The target is an HTH arsR-type domain-containing protein.

Target sequence: MNDDAVFRALADASRRLLLDRLHQHNGQTLVQLCDGLDMTRQAVAKHLAQLEQANLISTQRQGREKRHFLNPVPINEIAERWIGKFERPRLTALSDLKQELERPEGDATR

Starting minibinder sequence: SRRYRRAERRFFMRVLRRMARRGGLPTPAEVRELKRGLRRDVARAFPGASDAELEALLQAITREFRGFLDWLARMLQ

In silico complex, binder last:
Amino acid sequence: MNDDAVFRALADASRRLLLDRLHQHNGQTLVQLCDGLDMTRQAVAKHLAQLEQANLISTQRQGREKRHFLNPVPINEIAERWIGKFERPRLTALSDLKQELERPEGDATR
Amino acid sequence: SRRYRRAERRFFMRVLRRMARRGGLPTPAEVRELKRGLRRDVARAFPGASDAELEALLQAITREFRGFLDWLARMLQ
Repeated sequence: MNDDAVFRALADASRRLLLDRLHQHNGQTLVQLCDGLDMTRQAVAKHLAQLEQANLISTQRQGREKRHFLNPVPINEIAERWIGKFERPRLTALSDLKQELERPEGDATR
Repeated sequence: SRRYRRAERRFFMRVLRRMARRGGLPTPAEVRELKRGLRRDVARAFPGASDAELEALLQAITREFRGFLDWLARMLQ
């Protein structure tokens, strides 16, 4: 299981942004994915390579163009392993976890 | 920085692995333990940081974890 590699790839907000763009409009080229980002093409290309290495995207060559496609399988596998089948109850639990993580250390728990 | 990202990733993985092992939400005590571990990792990564700077880094990392959870929820809808 490559959970660590997949999680390492997902732990970066820029890479998550690229996945969001592919989720909304699959099959984009590097140039299209760079449009409107405050990132160099080299940086985006590096992120895309890391996503492909983690099997979070696949690519298809069409002539001289390379198009990128979201692969949802590793994301679904993480959801099943780490969050479980009851997505709504788990999302509520994750919201409660977020609140506990934000609790100041000074609070007494007696 | 690369040190910050490593600490962030380690924390994310520890929380997720704890939840998977339990089959549920970590207890308040477990959350405190996870946050203490994060503080140690951040302090090691930034040995010259003041207490205020360490707290700011802790808050930034927990904020990033919240963003990740929100993102995951959107992707699973």

All structures and changes in binding described here were predicted by computation, and none was confirmed by measurement.

## Variant 1: P28A+A60S

P28A+A60S was predicted to be neutral. In the binder's second helix, Pro28 rested against target Glu100, which the smaller alanine only grazed. Binder position 60, in the third helix, made no lasting contact as alanine or serine. The proline contact therefore seemed to contribute little, and the starting design remained the running best.

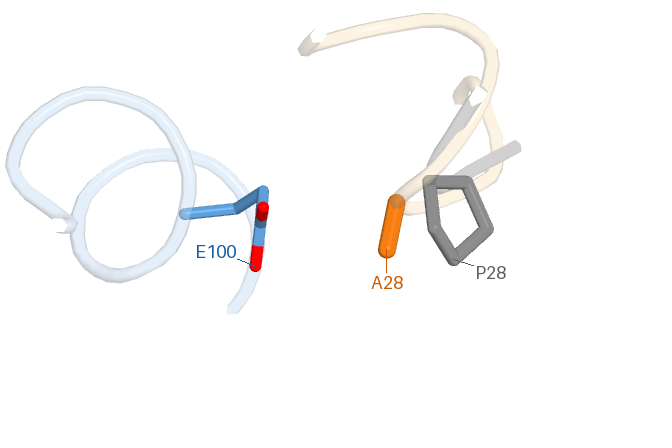
P28A beside target Glu100, with the old side chain in gray, the new one in orange and target residues in blue. These views use one predicted model apiece and draw its polar contacts as dashes; the description keeps to bonds found in a majority of the models.

## Variant 2: T62I

T62I left the modelled interaction about as strong as before. Threonine and isoleucine at this third-helix position both lay against target Leu101. Isoleucine is the more hydrophobic partner for a leucine, but it reached no additional target residue, and the running best stayed the same.

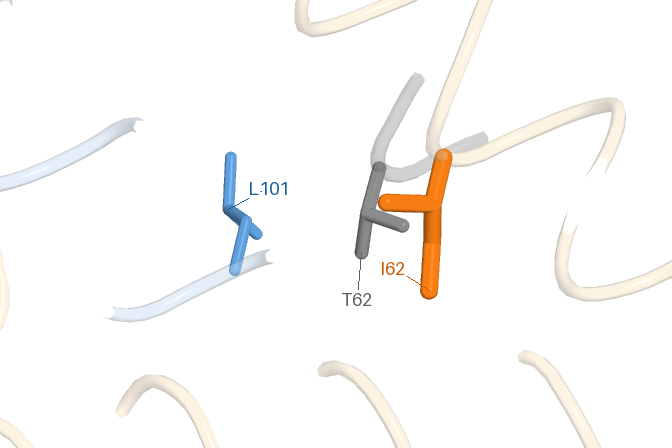
T62I next to target Leu101.

## Variant 3: R9A+F68Y

With R9A+F68Y, the modelled interface deteriorated. Binder Arg9, in the first helix, had touched target Ala11 and sat near the similarly charged target Arg8. Binder Phe68, in the third helix, had nestled against target Phe7, Leu10 and Arg16.

The variant could not be placed reliably on the target, so its contacts were unknown. A tyrosine hydroxyl may have been costly in largely nonpolar surroundings, or the arginine may have mattered despite its charge. Neither substitution could be singled out, and both were dropped.

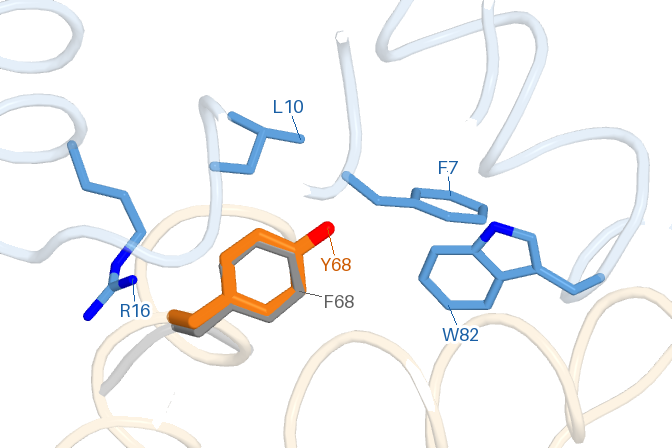
F68Y among target Phe7, Leu10, Arg16 and Trp82.

## Variant 4: P28N+A73I

The predicted effect of P28N+A73I was neutral. Binder Asn28 preserved the contact with target Glu100. In the binder's third helix, Ala73 had just brushed target Leu91, whereas isoleucine settled against target Leu94. Elsewhere, gains such as binder Met13 meeting target Asp4 came with the loss of binder Leu25's contact with target Leu97. These shifts brought no evident net advantage, and the pair was not kept.

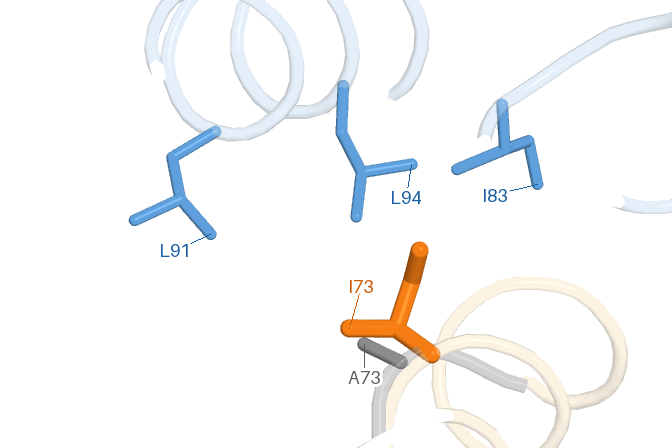
A73I with target Ile83, Leu91 and Leu94.

## Variant 5: A73Y

A73Y was also predicted to be neutral. The tyrosine exchanged alanine's marginal contact with target Leu91 for one with target Phe86, and binder Glu55 and Thr62 gained hydrogen bonds to the target backbone. Although aromatic rings can pair favorably, neither larger residue tried at position 73 suggested that bulk there was useful. Alanine stayed.

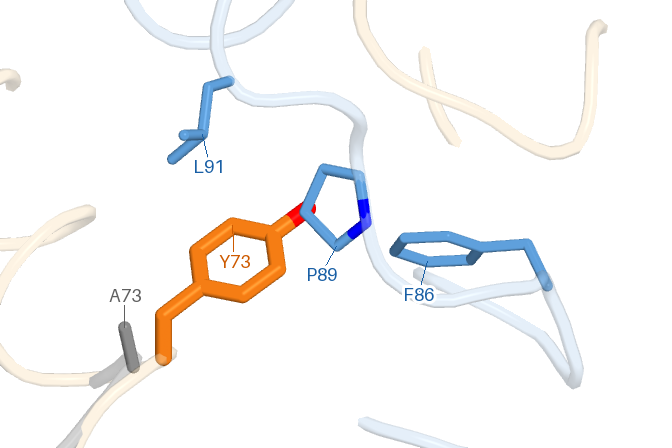
A73Y with target Phe86, Pro89 and Leu91.

## Variant 6: G24R

G24R strengthened the modelled interaction. Gly24, in the loop after the binder's first helix, had no stable target contact, and arginine only skimmed target Trp82. Binder Leu25 lost its contact with target Leu97, while binder Arg17 came near the positive charge of target Arg8.

These contacts did not explain the gain. Replacing a flexible glycine may have restricted the loop to a more suitable shape. This variant became the running best.

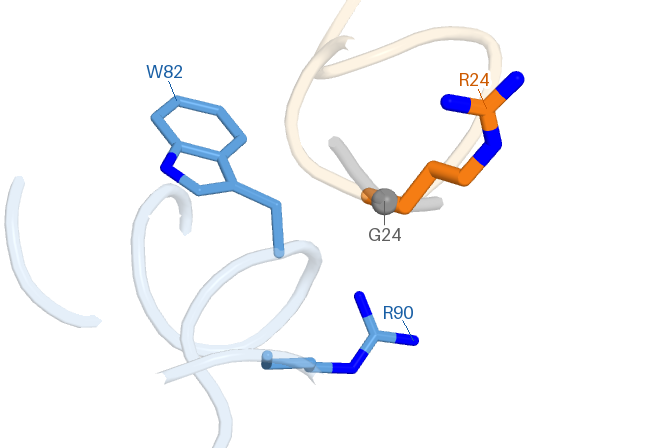
G24R with target Trp82 and Arg90, the old binder superimposed on the new pose.

## Variant 7: R39E+T62I

Added to G24R, R39E+T62I was predicted to be beneficial. Binder position 39, in the second helix, had no persistent target contact with either charge. Binder Ile62 gave up threonine's hydrogen bond to the backbone of target Leu101 but still leaned on that residue.

The binder's third helix also made new contacts: Arg66 with target Leu101, Asp70 with target Lys98, and Leu72 with target Leu94. Closer seating of this helix may have accounted for the gain, though neither substitution could be credited alone. Both were carried forward.

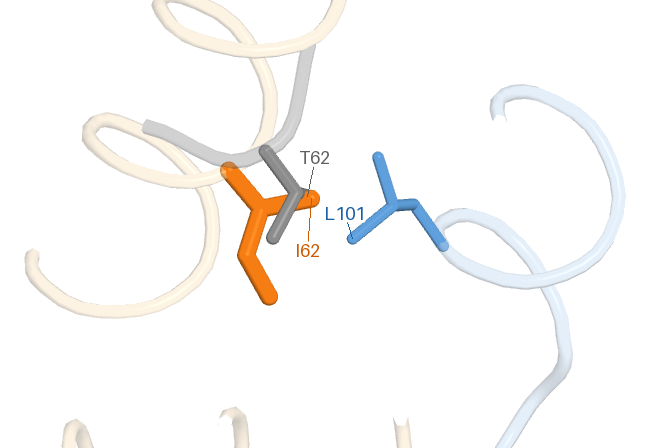
T62I against target Leu101.

## Variant 8: E39R

The reversion E39R made no appreciable difference to predicted binding. The restored arginine just reached target Glu105, where the glutamate had made no steady contact. This suggested that the preceding gain did not require binder Glu39 and might owe more to Ile62, although T62I had been neutral in the starting design. The running best retained Glu39.

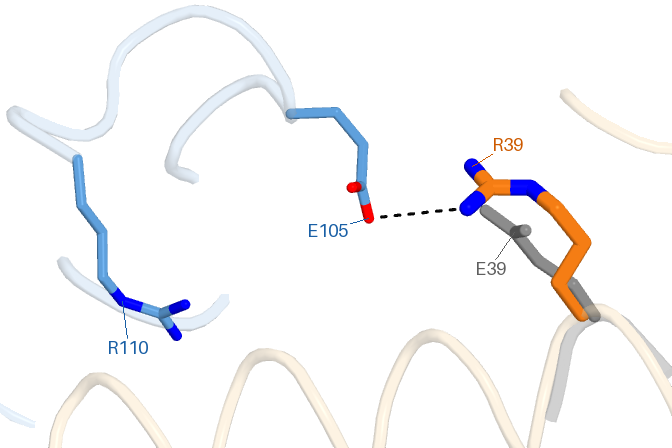
E39R with target Glu105 and Arg110.

## Variant 9: L16F

L16F was predicted to be strongly deleterious. Leu16, in the binder's first helix, fitted against target Phe7 and Trp82, and phenylalanine touched the same pair. Its neighbors changed more: binder Met13 lost contact with target Arg8, and binder Ala20 with target Phe7, although binder Phe68 gained a contact with that ring. The larger, stiffer side chain probably disturbed the fit of the first helix. Leucine was kept.

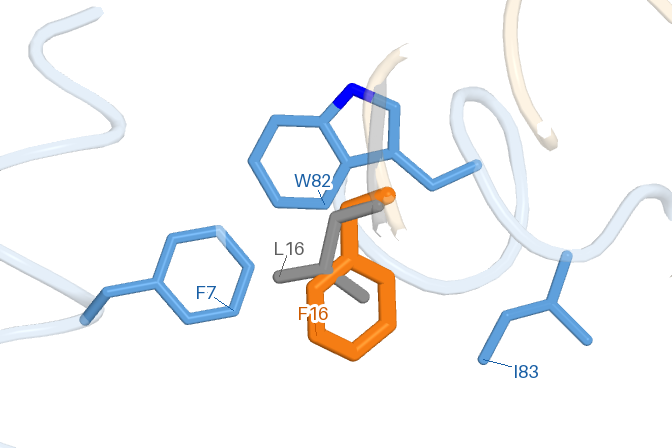
L16F with target Phe7, Trp82 and Ile83, the old binder superimposed on the new pose.

## Variant 10: M75Y

The modelled interaction weakened with M75Y. Near the end of the binder's third helix, Met75 touched target His23, Leu70 and Ile75. Tyrosine held the two aliphatic contacts but lost the histidine, and a new contact between binder Leu25 and target Leu94 did not make up the difference. A flexible methionine probably followed this surface better than a flat ring, and it stayed in the running best.

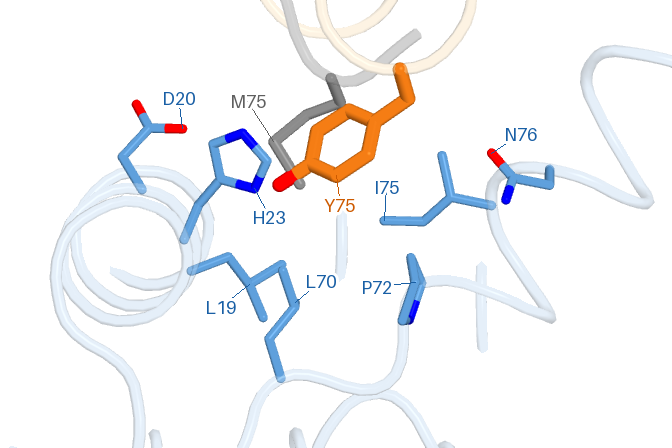
M75Y among target residues including His23, Leu70 and Ile75.

## Variant 11: G67N

G67N improved the modelled interface. Neither glycine nor asparagine at this third-helix position engaged the target consistently, so the contacts offered no explanation. Glycine tends to destabilize helices, and replacing it may have steadied the segment carrying binder Phe68 and Trp71. Asn67 joined Arg24, Glu39 and Ile62 in the running best.

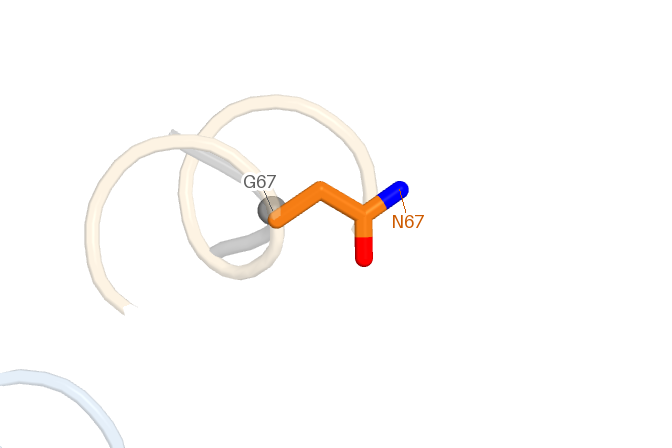
G67N, with no target residue close enough to be drawn.

## Variant 12: E39R

Repeated with Asn67 present, E39R was again predicted to be neutral. This time the arginine formed a salt bridge with target Glu105, whereas the glutamate had no regular partner. Charge pairs at an interface's edge often yield little because water competes for both partners, which may have applied here. The binder kept Glu39.

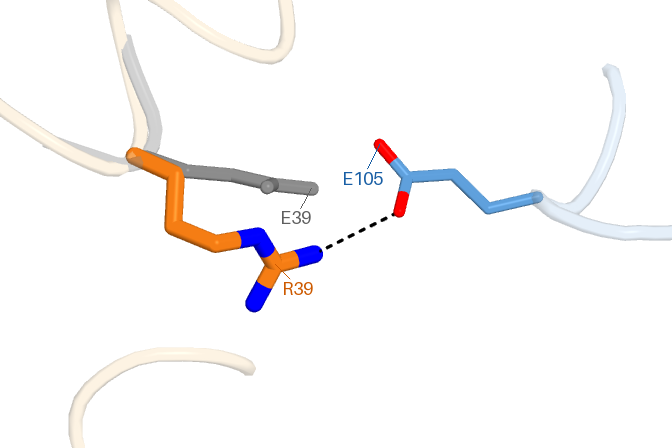
E39R beside target Glu105.

## Variant 13: L25Y

L25Y was predicted to be deleterious. From the binder's loop, Leu25 made a backbone-to-backbone hydrogen bond with target Trp82 and lay against target Trp82, Ile83 and Ala93. Tyrosine extended these contacts to target Leu94 and Leu97, but the hydrogen bond disappeared.

The third-helix contacts gained in variant 7 were also lost, and binder Arg66 approached the like charge of target Lys98. The ring seemed to gain its reach at the expense of the surrounding fit, and it was not adopted.

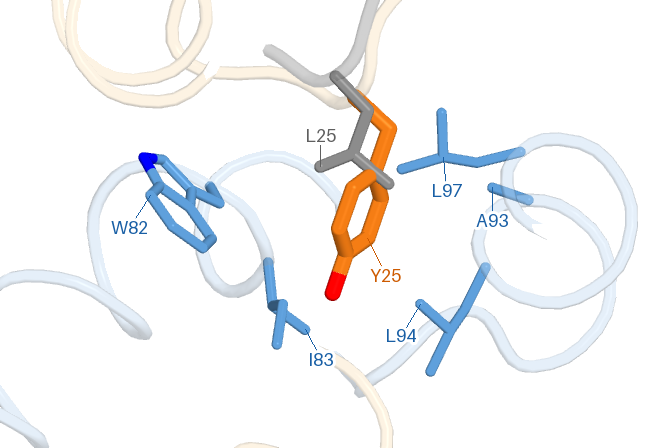
L25Y with target Trp82, Ile83, Ala93, Leu94 and Leu97.

## Variant 14: A20I

A20I made the modelled interaction much weaker. Ala20, in the binder's first helix, sat against target Phe7, and isoleucine additionally reached target Asp3 and Trp82. Although other contacts formed too, binder Met13 parted from target Arg8, binder Arg66 from target Leu101, and binder Met75 from target Ile75. A bulky, branched side chain probably acted as a wedge where the helices came close. Alanine was retained.

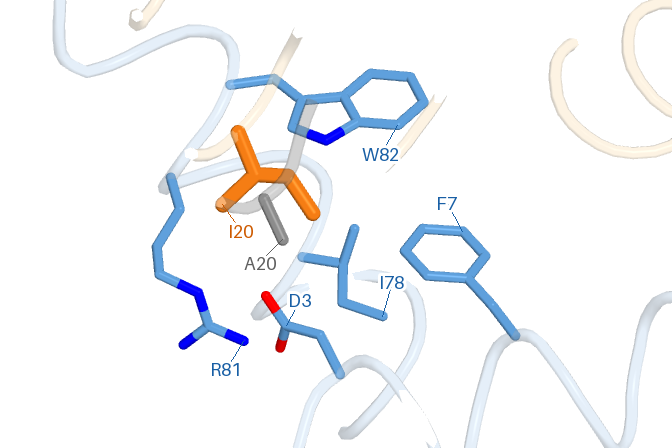
A20I with target Asp3, Phe7, Ile78, Arg81 and Trp82.

## Variant 15: E64D

Predicted binding was essentially unchanged by E64D. Glu64, in the binder's third helix, formed a salt bridge with target Arg16, which the shorter aspartate scarcely reached. Binder Glu39 also came near the negative charge of target Glu105. The salt bridge thus appeared dispensable, but the substitution offered no advantage and was set aside.

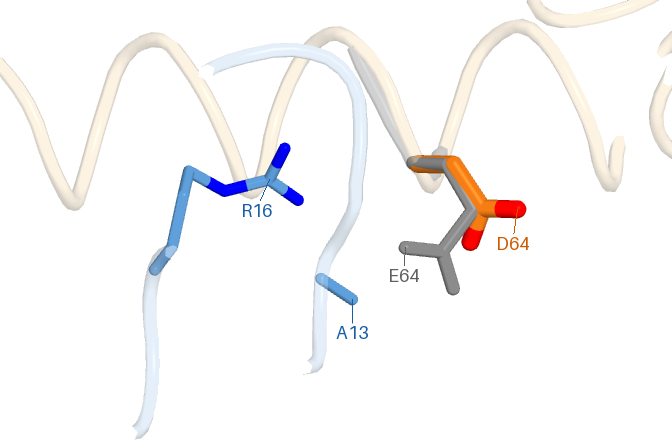
E64D with target Ala13 and Arg16.

## Variant 16: M13W

With M13W, the modelled interface deteriorated sharply. Met13, in the binder's first helix, stretched across target Asp4, Phe7 and Arg8. Tryptophan touched target Asp3, Asp4 and Phe7 but no longer Arg8, and binder Arg17 lost its salt bridge to target Asp4. The broad indole probably could not occupy the space that suited a slender methionine. The running best was unchanged.

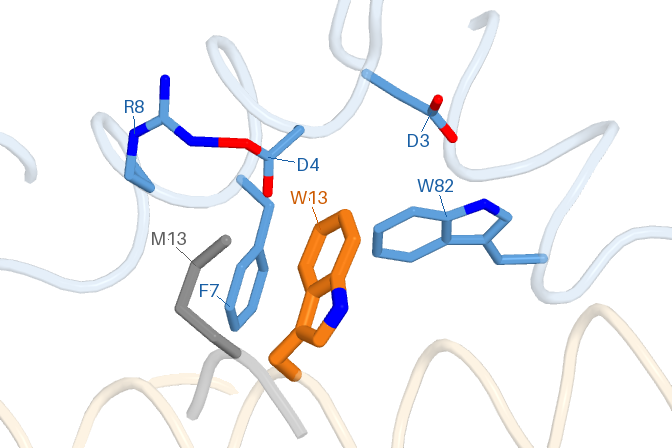
M13W with target Asp3, Asp4, Phe7, Arg8 and Trp82.

## Variant 17: M13R

M13R was predicted to be highly deleterious. Arginine formed a salt bridge with target Asp4 and still touched target Phe7, but it lost methionine's contact with target Arg8. Binder Ala20 also separated from target Phe7, and binder Arg66 from target Leu101.

A positive charge near target Arg8 may have added a penalty. Together with M13W, however, the result pointed more generally to a need for a slim, nonpolar side chain. Methionine stayed.

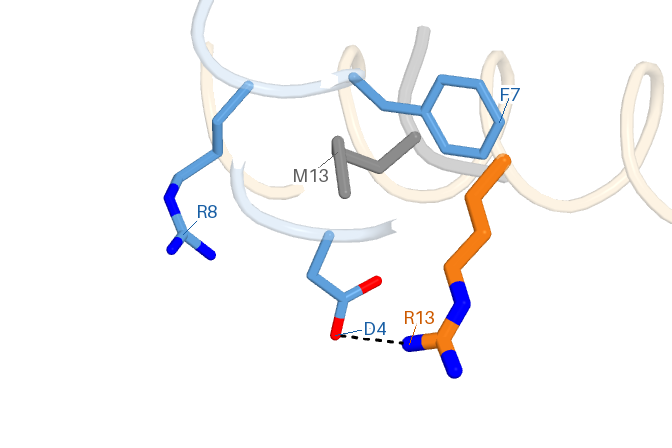
M13R with target Asp4, Phe7 and Arg8.

## The resulting design and the target's preferences

The best design overall was variant 11, carrying G24R+R39E+T62I+G67N. It was predicted to be far better than the starting design, and its interface was modelled with confidence.

Final sequence: SRRYRRAERRFFMRVLRRMARRGRLPTPAEVRELKRGLERDVARAFPGASDAELEALLQAIIREFRNFLDWLARMLQ

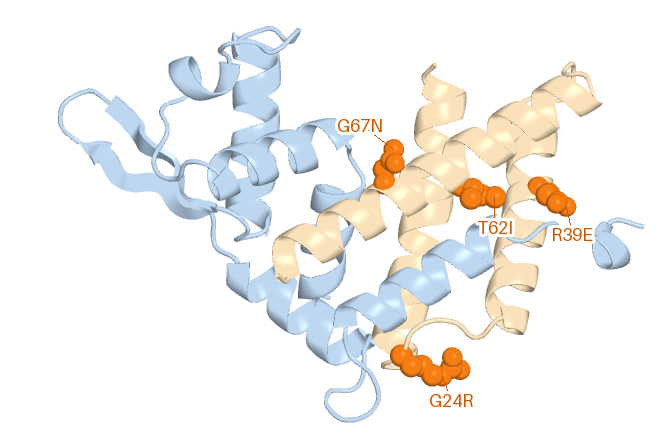
The whole final complex, with the target in pale blue, the binder in pale orange and the side chains that differ from the start as orange spheres.

The predictions favored a close, nonpolar fit around target Phe7 and Trp82, supplied by a slender methionine at binder position 13, leucine at 16 and a small alanine at 20. They also preferred leucine to tyrosine at binder position 25, with its backbone bonded to target Trp82, and methionine to tyrosine at 75. Binder Phe68 and Trp71 covered target Leu10 and Arg16, while binder Val31, Ile62 and Phe65 gathered around target Leu101. Of those five binder positions, only 62 was varied alone.

The predictions also favored replacing binder Gly24 with arginine and Gly67 with asparagine, perhaps for backbone stability, and were largely indifferent to salt bridges from binder positions 39 and 64. Above all, they argued against added bulk at binder positions 13, 16 and 20, and against arginine at 13, where new contacts did not compensate for the apparent disturbance of the existing fit.